The target is chemotaxis protein CheW from Aquitalea.

Target sequence: MTEQHTSPDTEYLCFQLGTQYFACNILQVREILQYQRPTTIPQMPGFIHGVMNLRGSVLPVIDLAQRLGHGSGRVLRRSCIVIVETTASSGQDLGLLVDAVHEVISLPAADIMPPPPFGNPIRPDFIAGMAMQDGRHILLLNMEQVLSLEEMIGLAKPGVEQIKAAITGAVN

Starting minibinder: SNMTREEIKAKYRKLFEKYMKMLKETIKMYNDVLSKSPSEENEKILKELHKKINKLRKLIRDAWKMIQ

Computed backbone of the complex, before any changes:
């Protein structure tokens, strides 16, 4: 008997980085924006694409492909900035540069497999699981690990205090 | 009227399902328009679809809060 798929726990935003498909839970997504070029700040880790102002708040835009070790992100006509929030960012919104938003898909827990043990250059702790849909593999991202505030701050170069403040949500 | 907690949750579950279906359809429409040649008209449509996506995302989140 098929159960109802009414919970956001089974709904995922699917997006592309290159030829690979990724997904995150729909509740982690606050907003999806057409790409606007962010301000580049010197001395940032390569995976920090820049910063942007969203309704008066400054937030970093993460080059997600580079963060995952999956190449460098590209700015394409289909490129979007996906605004997300996780507890790993202390409730601070972060923008994710993605090559395209693909669809919202339903993935009940029974359809989610463990991440592959090999053949994937992405850090295993960044992948929460894997699913197959329409003949293609979709990698479910562990956003708590991908957007770990402690790790990202530890990778920041000295002198980028405004970015650290944006990442930490203005440290109370 | 004095709706029960269960009746309130059932109402918002139906709204959540409706908005989720609309979001899936709207993202499909967005990608269909994006696959066409750029034009002033298509860029206006893309902007309107982006607005609709973000409104639906907010409605979905609000409906889910009422279900918890």
């Amino acid at each position: 008997m098929t159960e109802q798929h009414t919970s956001p726990d089974t709904e995922y935003l699917c997006f592309q980085l290159g030829t690979q498909y990724f997904a995150c839970n729909i509740l982690q997504v606050r907003e999806i924006l057409q790409y606007q070029r962010p301000t580049t700040i010197p001395q940032m880790p390569g995976f920090i694409h820049g910063v942007m102002n969203l309704r008066g708040s400054v937030l970093p835009v993460i080059d997600l492909a580079q963060r995952l070790g999956h190449g460098s992100g590209r700015v394409l006509r289909r490129s979007c900035i996906v605004i997300v929030e996780t507890t790993a960012s202390s409730g601070q919104d972060l923008g994710l540069l993605v090559d395209a938003v693909h669809e919202v898909i339903s993935l009940p827990a029974a359809d989610i497999m463990p991440p592959p043990p090999f053949g994937n250059p992405i850090r295993p702790d960044f992948i929460a699981g894997m699913a197959m849909q329409d003949g293609r593999h979709i990698l479910l991202l562990n956003m708590e690990q991908v957007l770990s505030l402690e790790e990202m701050i530890g990778l920041a170069k000295p002198g980028v205090e405004q970015i650290k403040a944006a990442i930490t949500g203005a440290v109370n | 009227s004095n709706m029960t907690r269960e009746e309130i949750k059932a109402k918002y579950r139906k709204l959540f399902e409706k908005y989720m279906k609309m979001l899936k359809e709207t993202i499909k429409m967005y990608n269909d328009v994006l696959s066409k040649s750029p034009s002033e008209e298509n860029e206006k449509i893309l902007k309107e679809l982006h607005k609709k996506i973000n409104k639906l995302r907010k409605l979905i989140r609000d409906a889910w809060k009422m279900i918890q």

All structures and binding outcomes here are computed predictions, not measurements.

Note re M20H plus K24N: together, these binder changes weaken predicted affinity for the target. In the starting design, both residues sit on helix 1. M20 rests against the target's E11, while K24 forms a salt bridge with that glutamate, lies against target V104 and hydrogen bonds to target S106. The variant cannot be placed on the target reliably, so its contacts are unknown. Losing the charge pair is a plausible cost, but this design doesn't separate the two changes. The starting sequence remains the baseline.

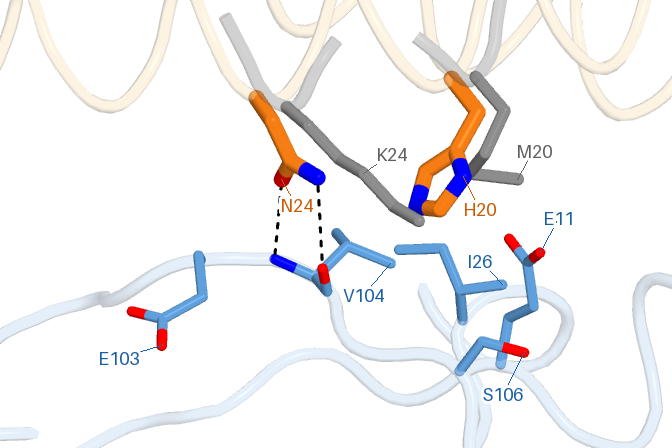
Binder changes M20H and K24N, with old side chains in gray, new ones in orange, and target residues E11, I26, E103, V104 and S106 in blue. The close-ups each come from a single predicted structure, whose polar contacts are dashed; the text follows the consensus of the predictions, so the two can differ.

I'd call S35D a predicted winner for binding the target. The serine, toward the end of helix 1, has no consistent partner, whereas the aspartate forms a salt bridge with the target's R78. The gain probably comes from giving an idle position a charge that complements this basic loop. S35D joins the baseline.

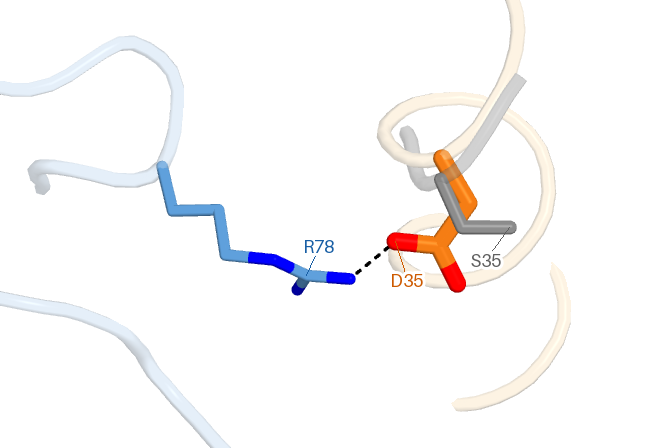
Binder change S35D with target residue R78.

The L34W variant's modelled grip on the target is tighter than before. On helix 1, the leucine already leans on the target's R77 and R78. Tryptophan keeps those contacts, and its backbone hydrogen bonds to R78. A broad aromatic ring can lie well against arginine side chains, which may help here along with the hydrogen bond. W34 is carried forward.

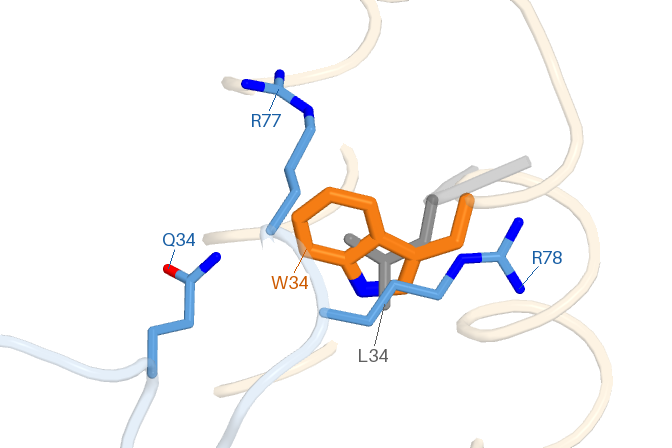
Binder change L34W with target residues Q34, R77 and R78.

Bearing the N54E substitution, the binder is predicted to bind much less strongly. N54, on helix 2, sits against the target's E31 and hydrogen bonds to the backbone of target I32. The variant has no dependable bound structure to inspect. My inference is that glutamate, which lacks the amide's hydrogen bond donor, suits that strand poorly and brings a negative charge close to E31. The baseline keeps N54.

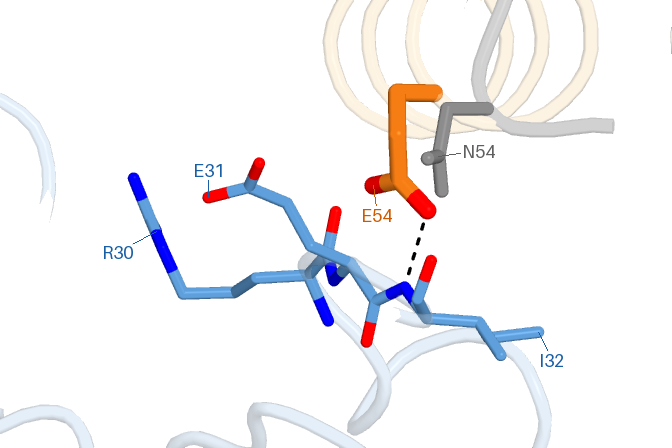
Binder change N54E with target residues R30, E31 and I32.

Note re R61K: it sharply weakens computed affinity. In the baseline, this helix 2 arginine lies near the target's R30, a like charge. Lysine has the same neighbor and adds a hydrogen bond to the backbone of target L27. These contacts don't explain so large a loss, and R61 stays.

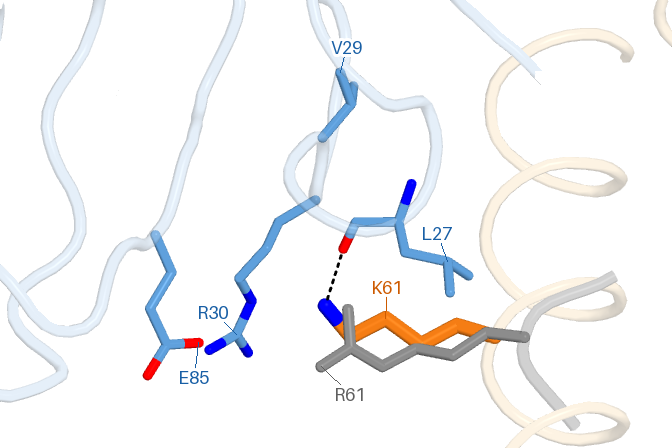
Binder change R61K with target residues L27, V29, R30 and E85.

I'd call N31L a heavy loser for predicted binding. From helix 1, N31 hydrogen bonds to the backbone of the target's V101 and H102. Leucine can only rest against V101, and the binder shifts on the target. Binder M20, K24 and I27 pick up packing with target L27, E11 and I26 respectively, but binder L23 leaves target V104, and binder W34 stops packing against target R77 and R78. This suggests that the asparagine's hydrogen bonds help hold the helix in register. The change is dropped.

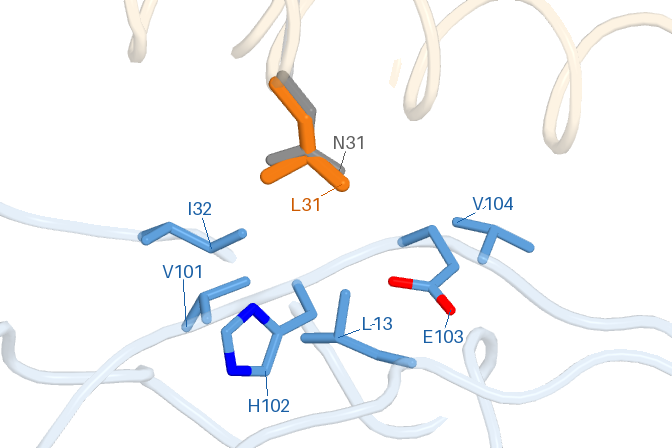
Binder change N31L, with the old binder laid onto the new pose, and target residues L13, I32, V101, H102, E103 and V104.

The E17R variant's predicted grip is about the same as before. The helix 1 glutamate touches the target's T6 and hydrogen bonds to it, while arginine keeps the contact without the bond. Neither that bond nor the sign of the charge seems to matter much beside this loop. The baseline keeps E17.

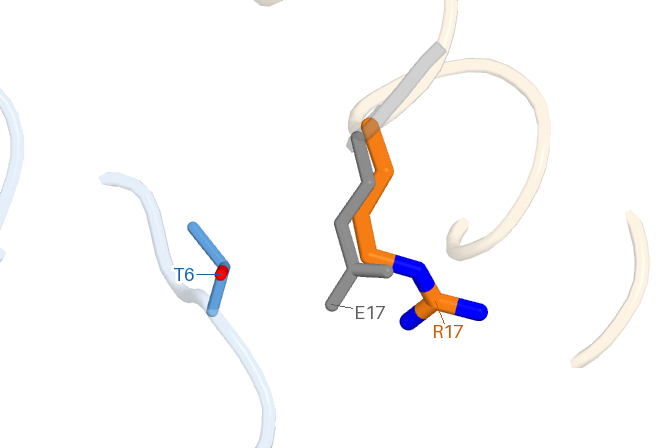
Binder change E17R with target residue T6.

With H50M, the binder is expected to bind the target far more strongly. H50, on helix 2, lies along the target's I32, L33 and Q34 and hydrogen bonds to the backbone of I32 and Q34. Methionine retains only the packing against I32, so the contacts alone don't account for the gain. Possibly a flexible nonpolar side chain suits the isoleucine better than a polar ring that must shed water to sit there. M50 goes into the baseline alongside W34 and D35.

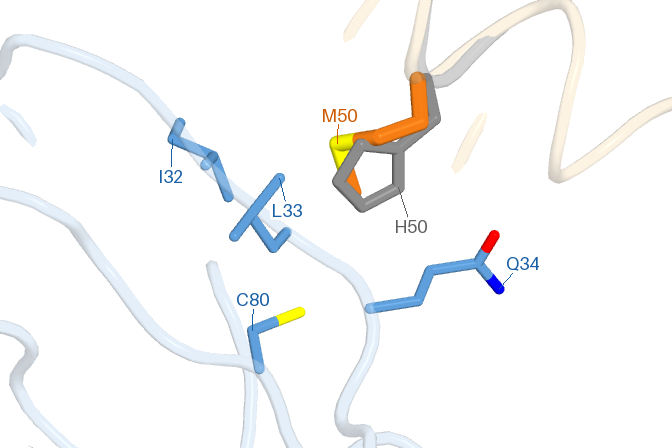
Binder change H50M with target residues I32, L33, Q34 and C80.

Note re K47R: it leaves predicted affinity about as is. Lysine and arginine both merely graze the target's Q34 from helix 2, and the charge is unchanged. Binder Y30 settles against that glutamine in the variant, with no evident benefit. K47 stays.

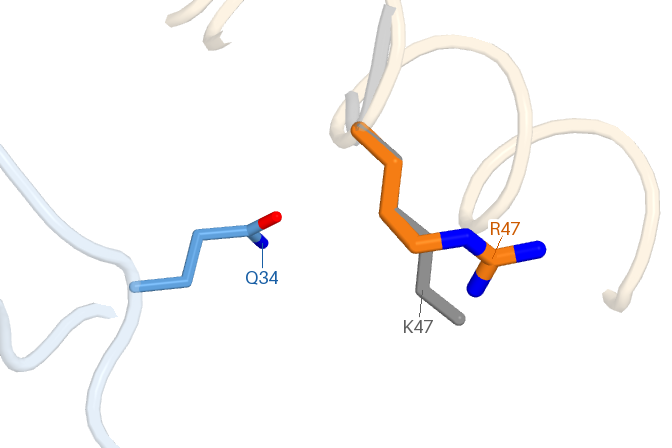
Binder change K47R with target residue Q34.

I'd call K24T a loser for modelled binding, by a wide margin. The lysine's salt bridge to target E11 and hydrogen bond to target S106 disappear. Threonine instead touches target E103 and hydrogen bonds to the backbone of target V104. Elsewhere, binder I27 meets target H102, but binder N31 loses its bond to the H102 backbone and binder W34 loses its bond to target R78. A short, neutral side chain apparently can't replace lysine's reach and charge, which also fits the earlier design containing K24N. The baseline keeps K24.

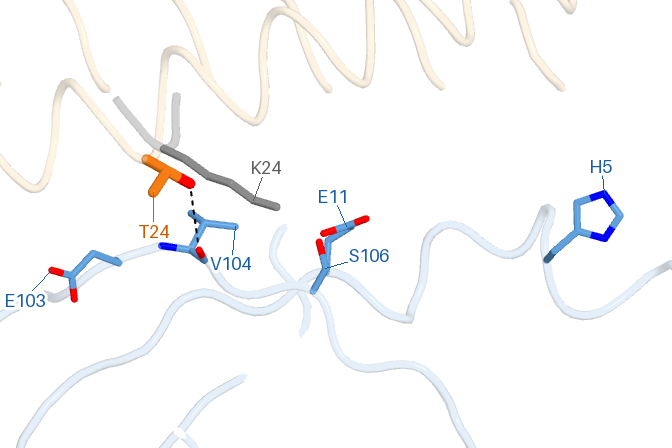
Binder change K24T with target residues H5, E11, E103, V104 and S106.

The P38F variant's computed hold on the target is not appreciably tighter or looser. From the loop between the binder's helices, either residue rests against the target's R77. The backbone hydrogen bond from binder W34 to target R78 is lost, and the larger ring finds no new partner. P38 is retained.

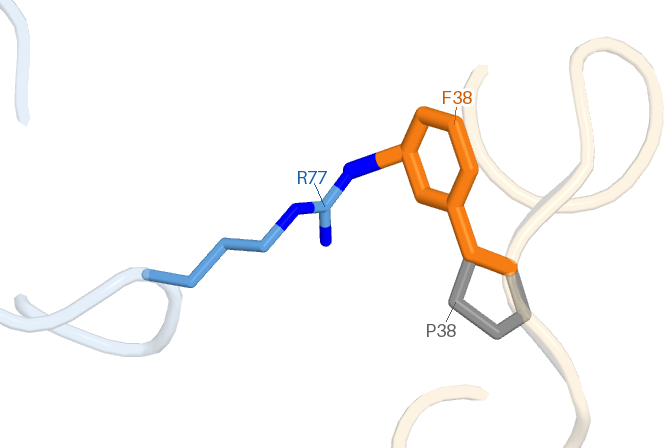
Binder change P38F with target residue R77.

Carrying N31R, the binder is predicted to bind far less strongly. Arginine contacts the target's H102 and hydrogen bonds to it, and binder R61 gains packing against target R30, but the asparagine's bonds to the backbone of target V101 and H102 are gone. Since leucine also loses those bonds and fares badly, the position seems to need a short amide that fits the strand's backbone. Being polar is apparently not enough, and N31 stays.

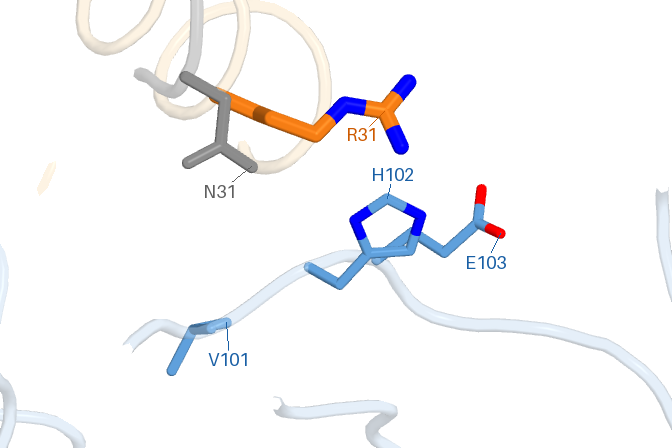
Binder change N31R with target residues V101, H102 and E103.

Note re M22Q: expected affinity is essentially unchanged. Neither side chain makes a lasting contact with the target from this helix 1 position, so the added polarity probably has little to act on. The baseline keeps M22.

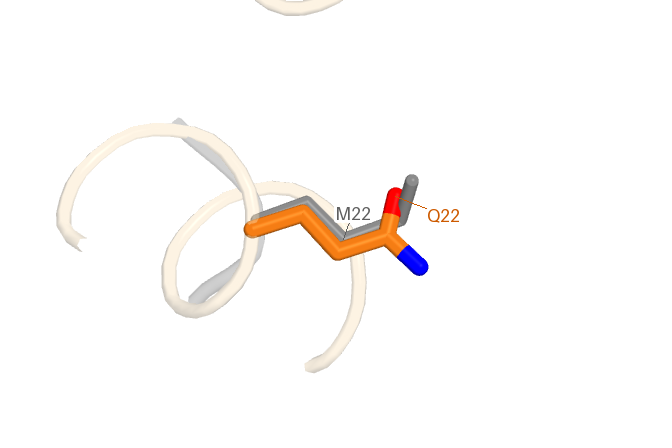
Binder change M22Q, with no target residue close enough to draw.

I'd call R13H neutral for predicted binding. Early in helix 1, both residues hydrogen bond to the backbone of the target's T6. Histidine also nestles against target H5 and T6, and binder Y30 gains contact with target Q34. As with E17R, the details of contact with this terminal loop appear to count for little. The change is not kept.

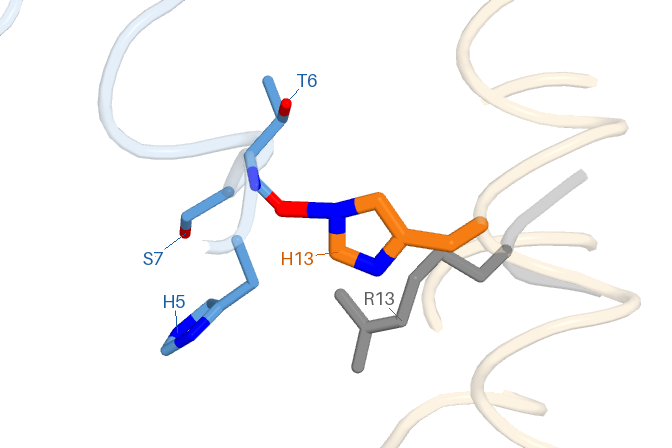
Binder change R13H with target residues H5, T6 and S7.

The Y30F variant's modelled grip is much looser than the baseline's. The helix 1 tyrosine only brushes the target's Q34 and C80, while phenylalanine sits against Q34. The backbone hydrogen bond of binder W34 moves from target R78 to target R77, and the backbone of binder K36 also bonds to R77. Removing the hydroxyl may alter how this end of the helix is seated, but the contacts give no clear reason for such a large drop. Y30 stays.

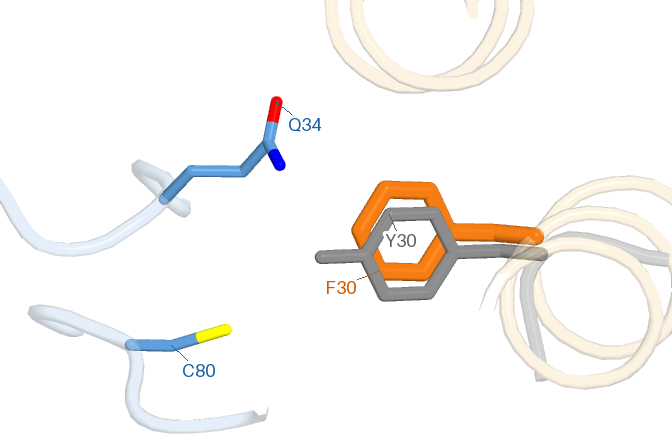
Binder change Y30F with target residues Q34 and C80.

Bearing both W34L and R57L, the binder is predicted to bind the target more strongly. Binder position 34 returns to leucine, still against the target's R77 and R78 but without the backbone hydrogen bond. On helix 2, R57 touches target V29 and R30 and bonds to their backbone, whereas L57 packs among target I26, V29, E31 and I32. Binder R61 now takes over the bonds to the V29 and R30 backbone, and binder Y30 meets target Q34. A leucine on that largely nonpolar patch, with a nearby arginine satisfying the backbone, is a reasonable explanation, though neither change is tested alone on this baseline. Both are carried forward.

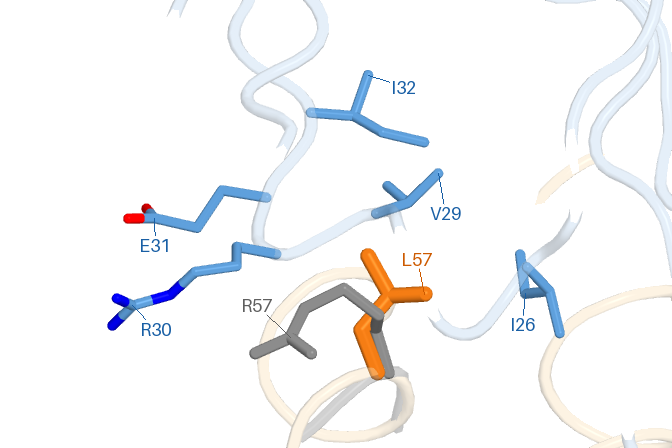
Binder change R57L with target residues I26, V29, R30, E31 and I32.

Note re K36Y: it leaves computed affinity roughly where it is. The lysine, in the binder's loop, makes only glancing contact with the target's R77. Tyrosine hydrogen bonds to R77 through its backbone, which makes no direct use of the ring, and binder R13 gains a bond to the backbone of target T6. The baseline keeps K36.

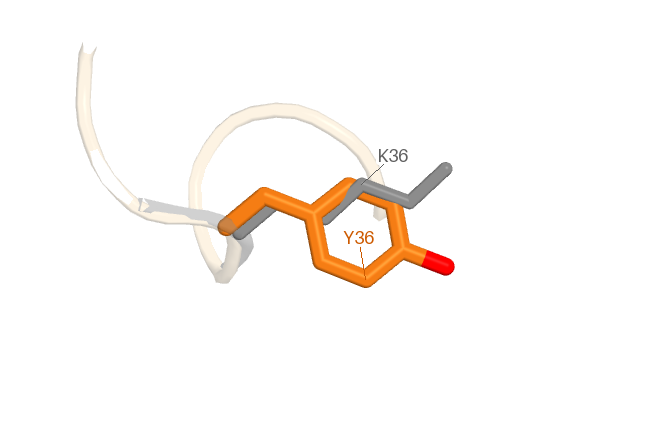
Binder change K36Y, with no target residue near enough to be shown.

I'd call R61K, made on the current baseline, neutral for predicted binding. Here the arginine lies against the target's R30 and hydrogen bonds to the backbone of target V29 and R30. Lysine bonds to the backbone of target L27 instead and is no longer close to R30's positive charge, which may offset the lost contacts. The same change is very costly in the earlier design, where lysine stays near that charge, so its effect seems to depend on the surrounding residues. R61 is retained.

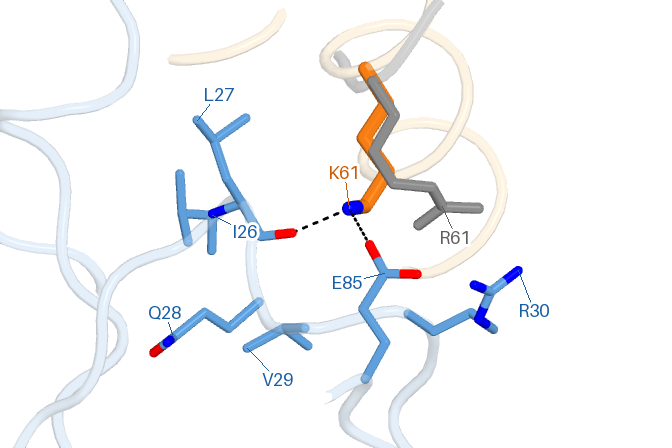
Binder change R61K with target residues I26, L27, Q28, V29, R30 and E85.

The R13K variant's expected grip is much the same as before. In this background, neither residue holds a consistent contact with the target, which agrees with the position's tolerance of histidine. The baseline is unchanged.

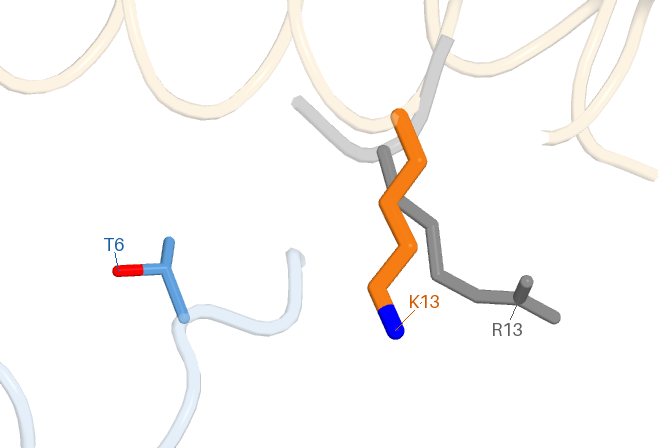
Binder change R13K with target residue T6.

The best design overall is the one produced by W34L plus R57L. It differs from the start by S35D, H50M and R57L, since position 34 is back to leucine. Its predicted binding is far better than the starting design's, and its interface is modelled with confidence.

Final sequence: SNMTREEIKAKYRKLFEKYMKMLKETIKMYNDVLDKSPSEENEKILKELMKKINKLLKLIRDAWKMIQ

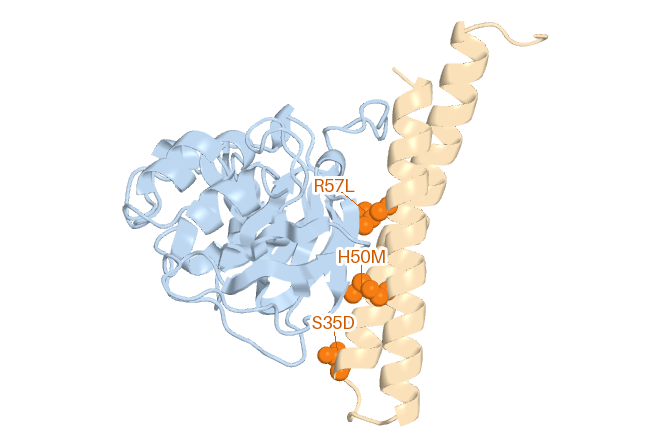
The whole final complex, with the target in pale blue, the binder in pale orange, and the side chains that differ from the start as orange spheres.

For this target, the predictions favor a binder that combines well-placed polar side chains with nonpolar packing. On helix 1, they favor a long, positive K24 reaching target E11 and S106, and a short amide at N31 for the backbone of target V101 and H102. They also prefer tyrosine to phenylalanine at binder position 30, for reasons that remain unclear. At the target's R77 and R78, the preference is for an acidic binder residue at 35 beside leucine or tryptophan at 34.

On helix 2, the predictions favor nonpolar M50 against target I32 and, with less direct evidence, L57 against target I26, V29 and I32. Between them, N54 supplies an amide for the I32 backbone. Arginine is the safer choice at binder position 61, as lysine matches it in only one of two backgrounds. Binder F16, M20, L23 and W64 add packing, and E43 pairs with target R77, though no design isolates their contributions.

The changes to avoid, going by the predictions, are a short neutral residue at binder position 24, leucine or arginine at 31, glutamate at 54, and loss of the hydroxyl at 30. The substitutions tried at binder positions 13, 17, 22, 36, 38 and 47 make little difference to predicted binding, even when they add contacts.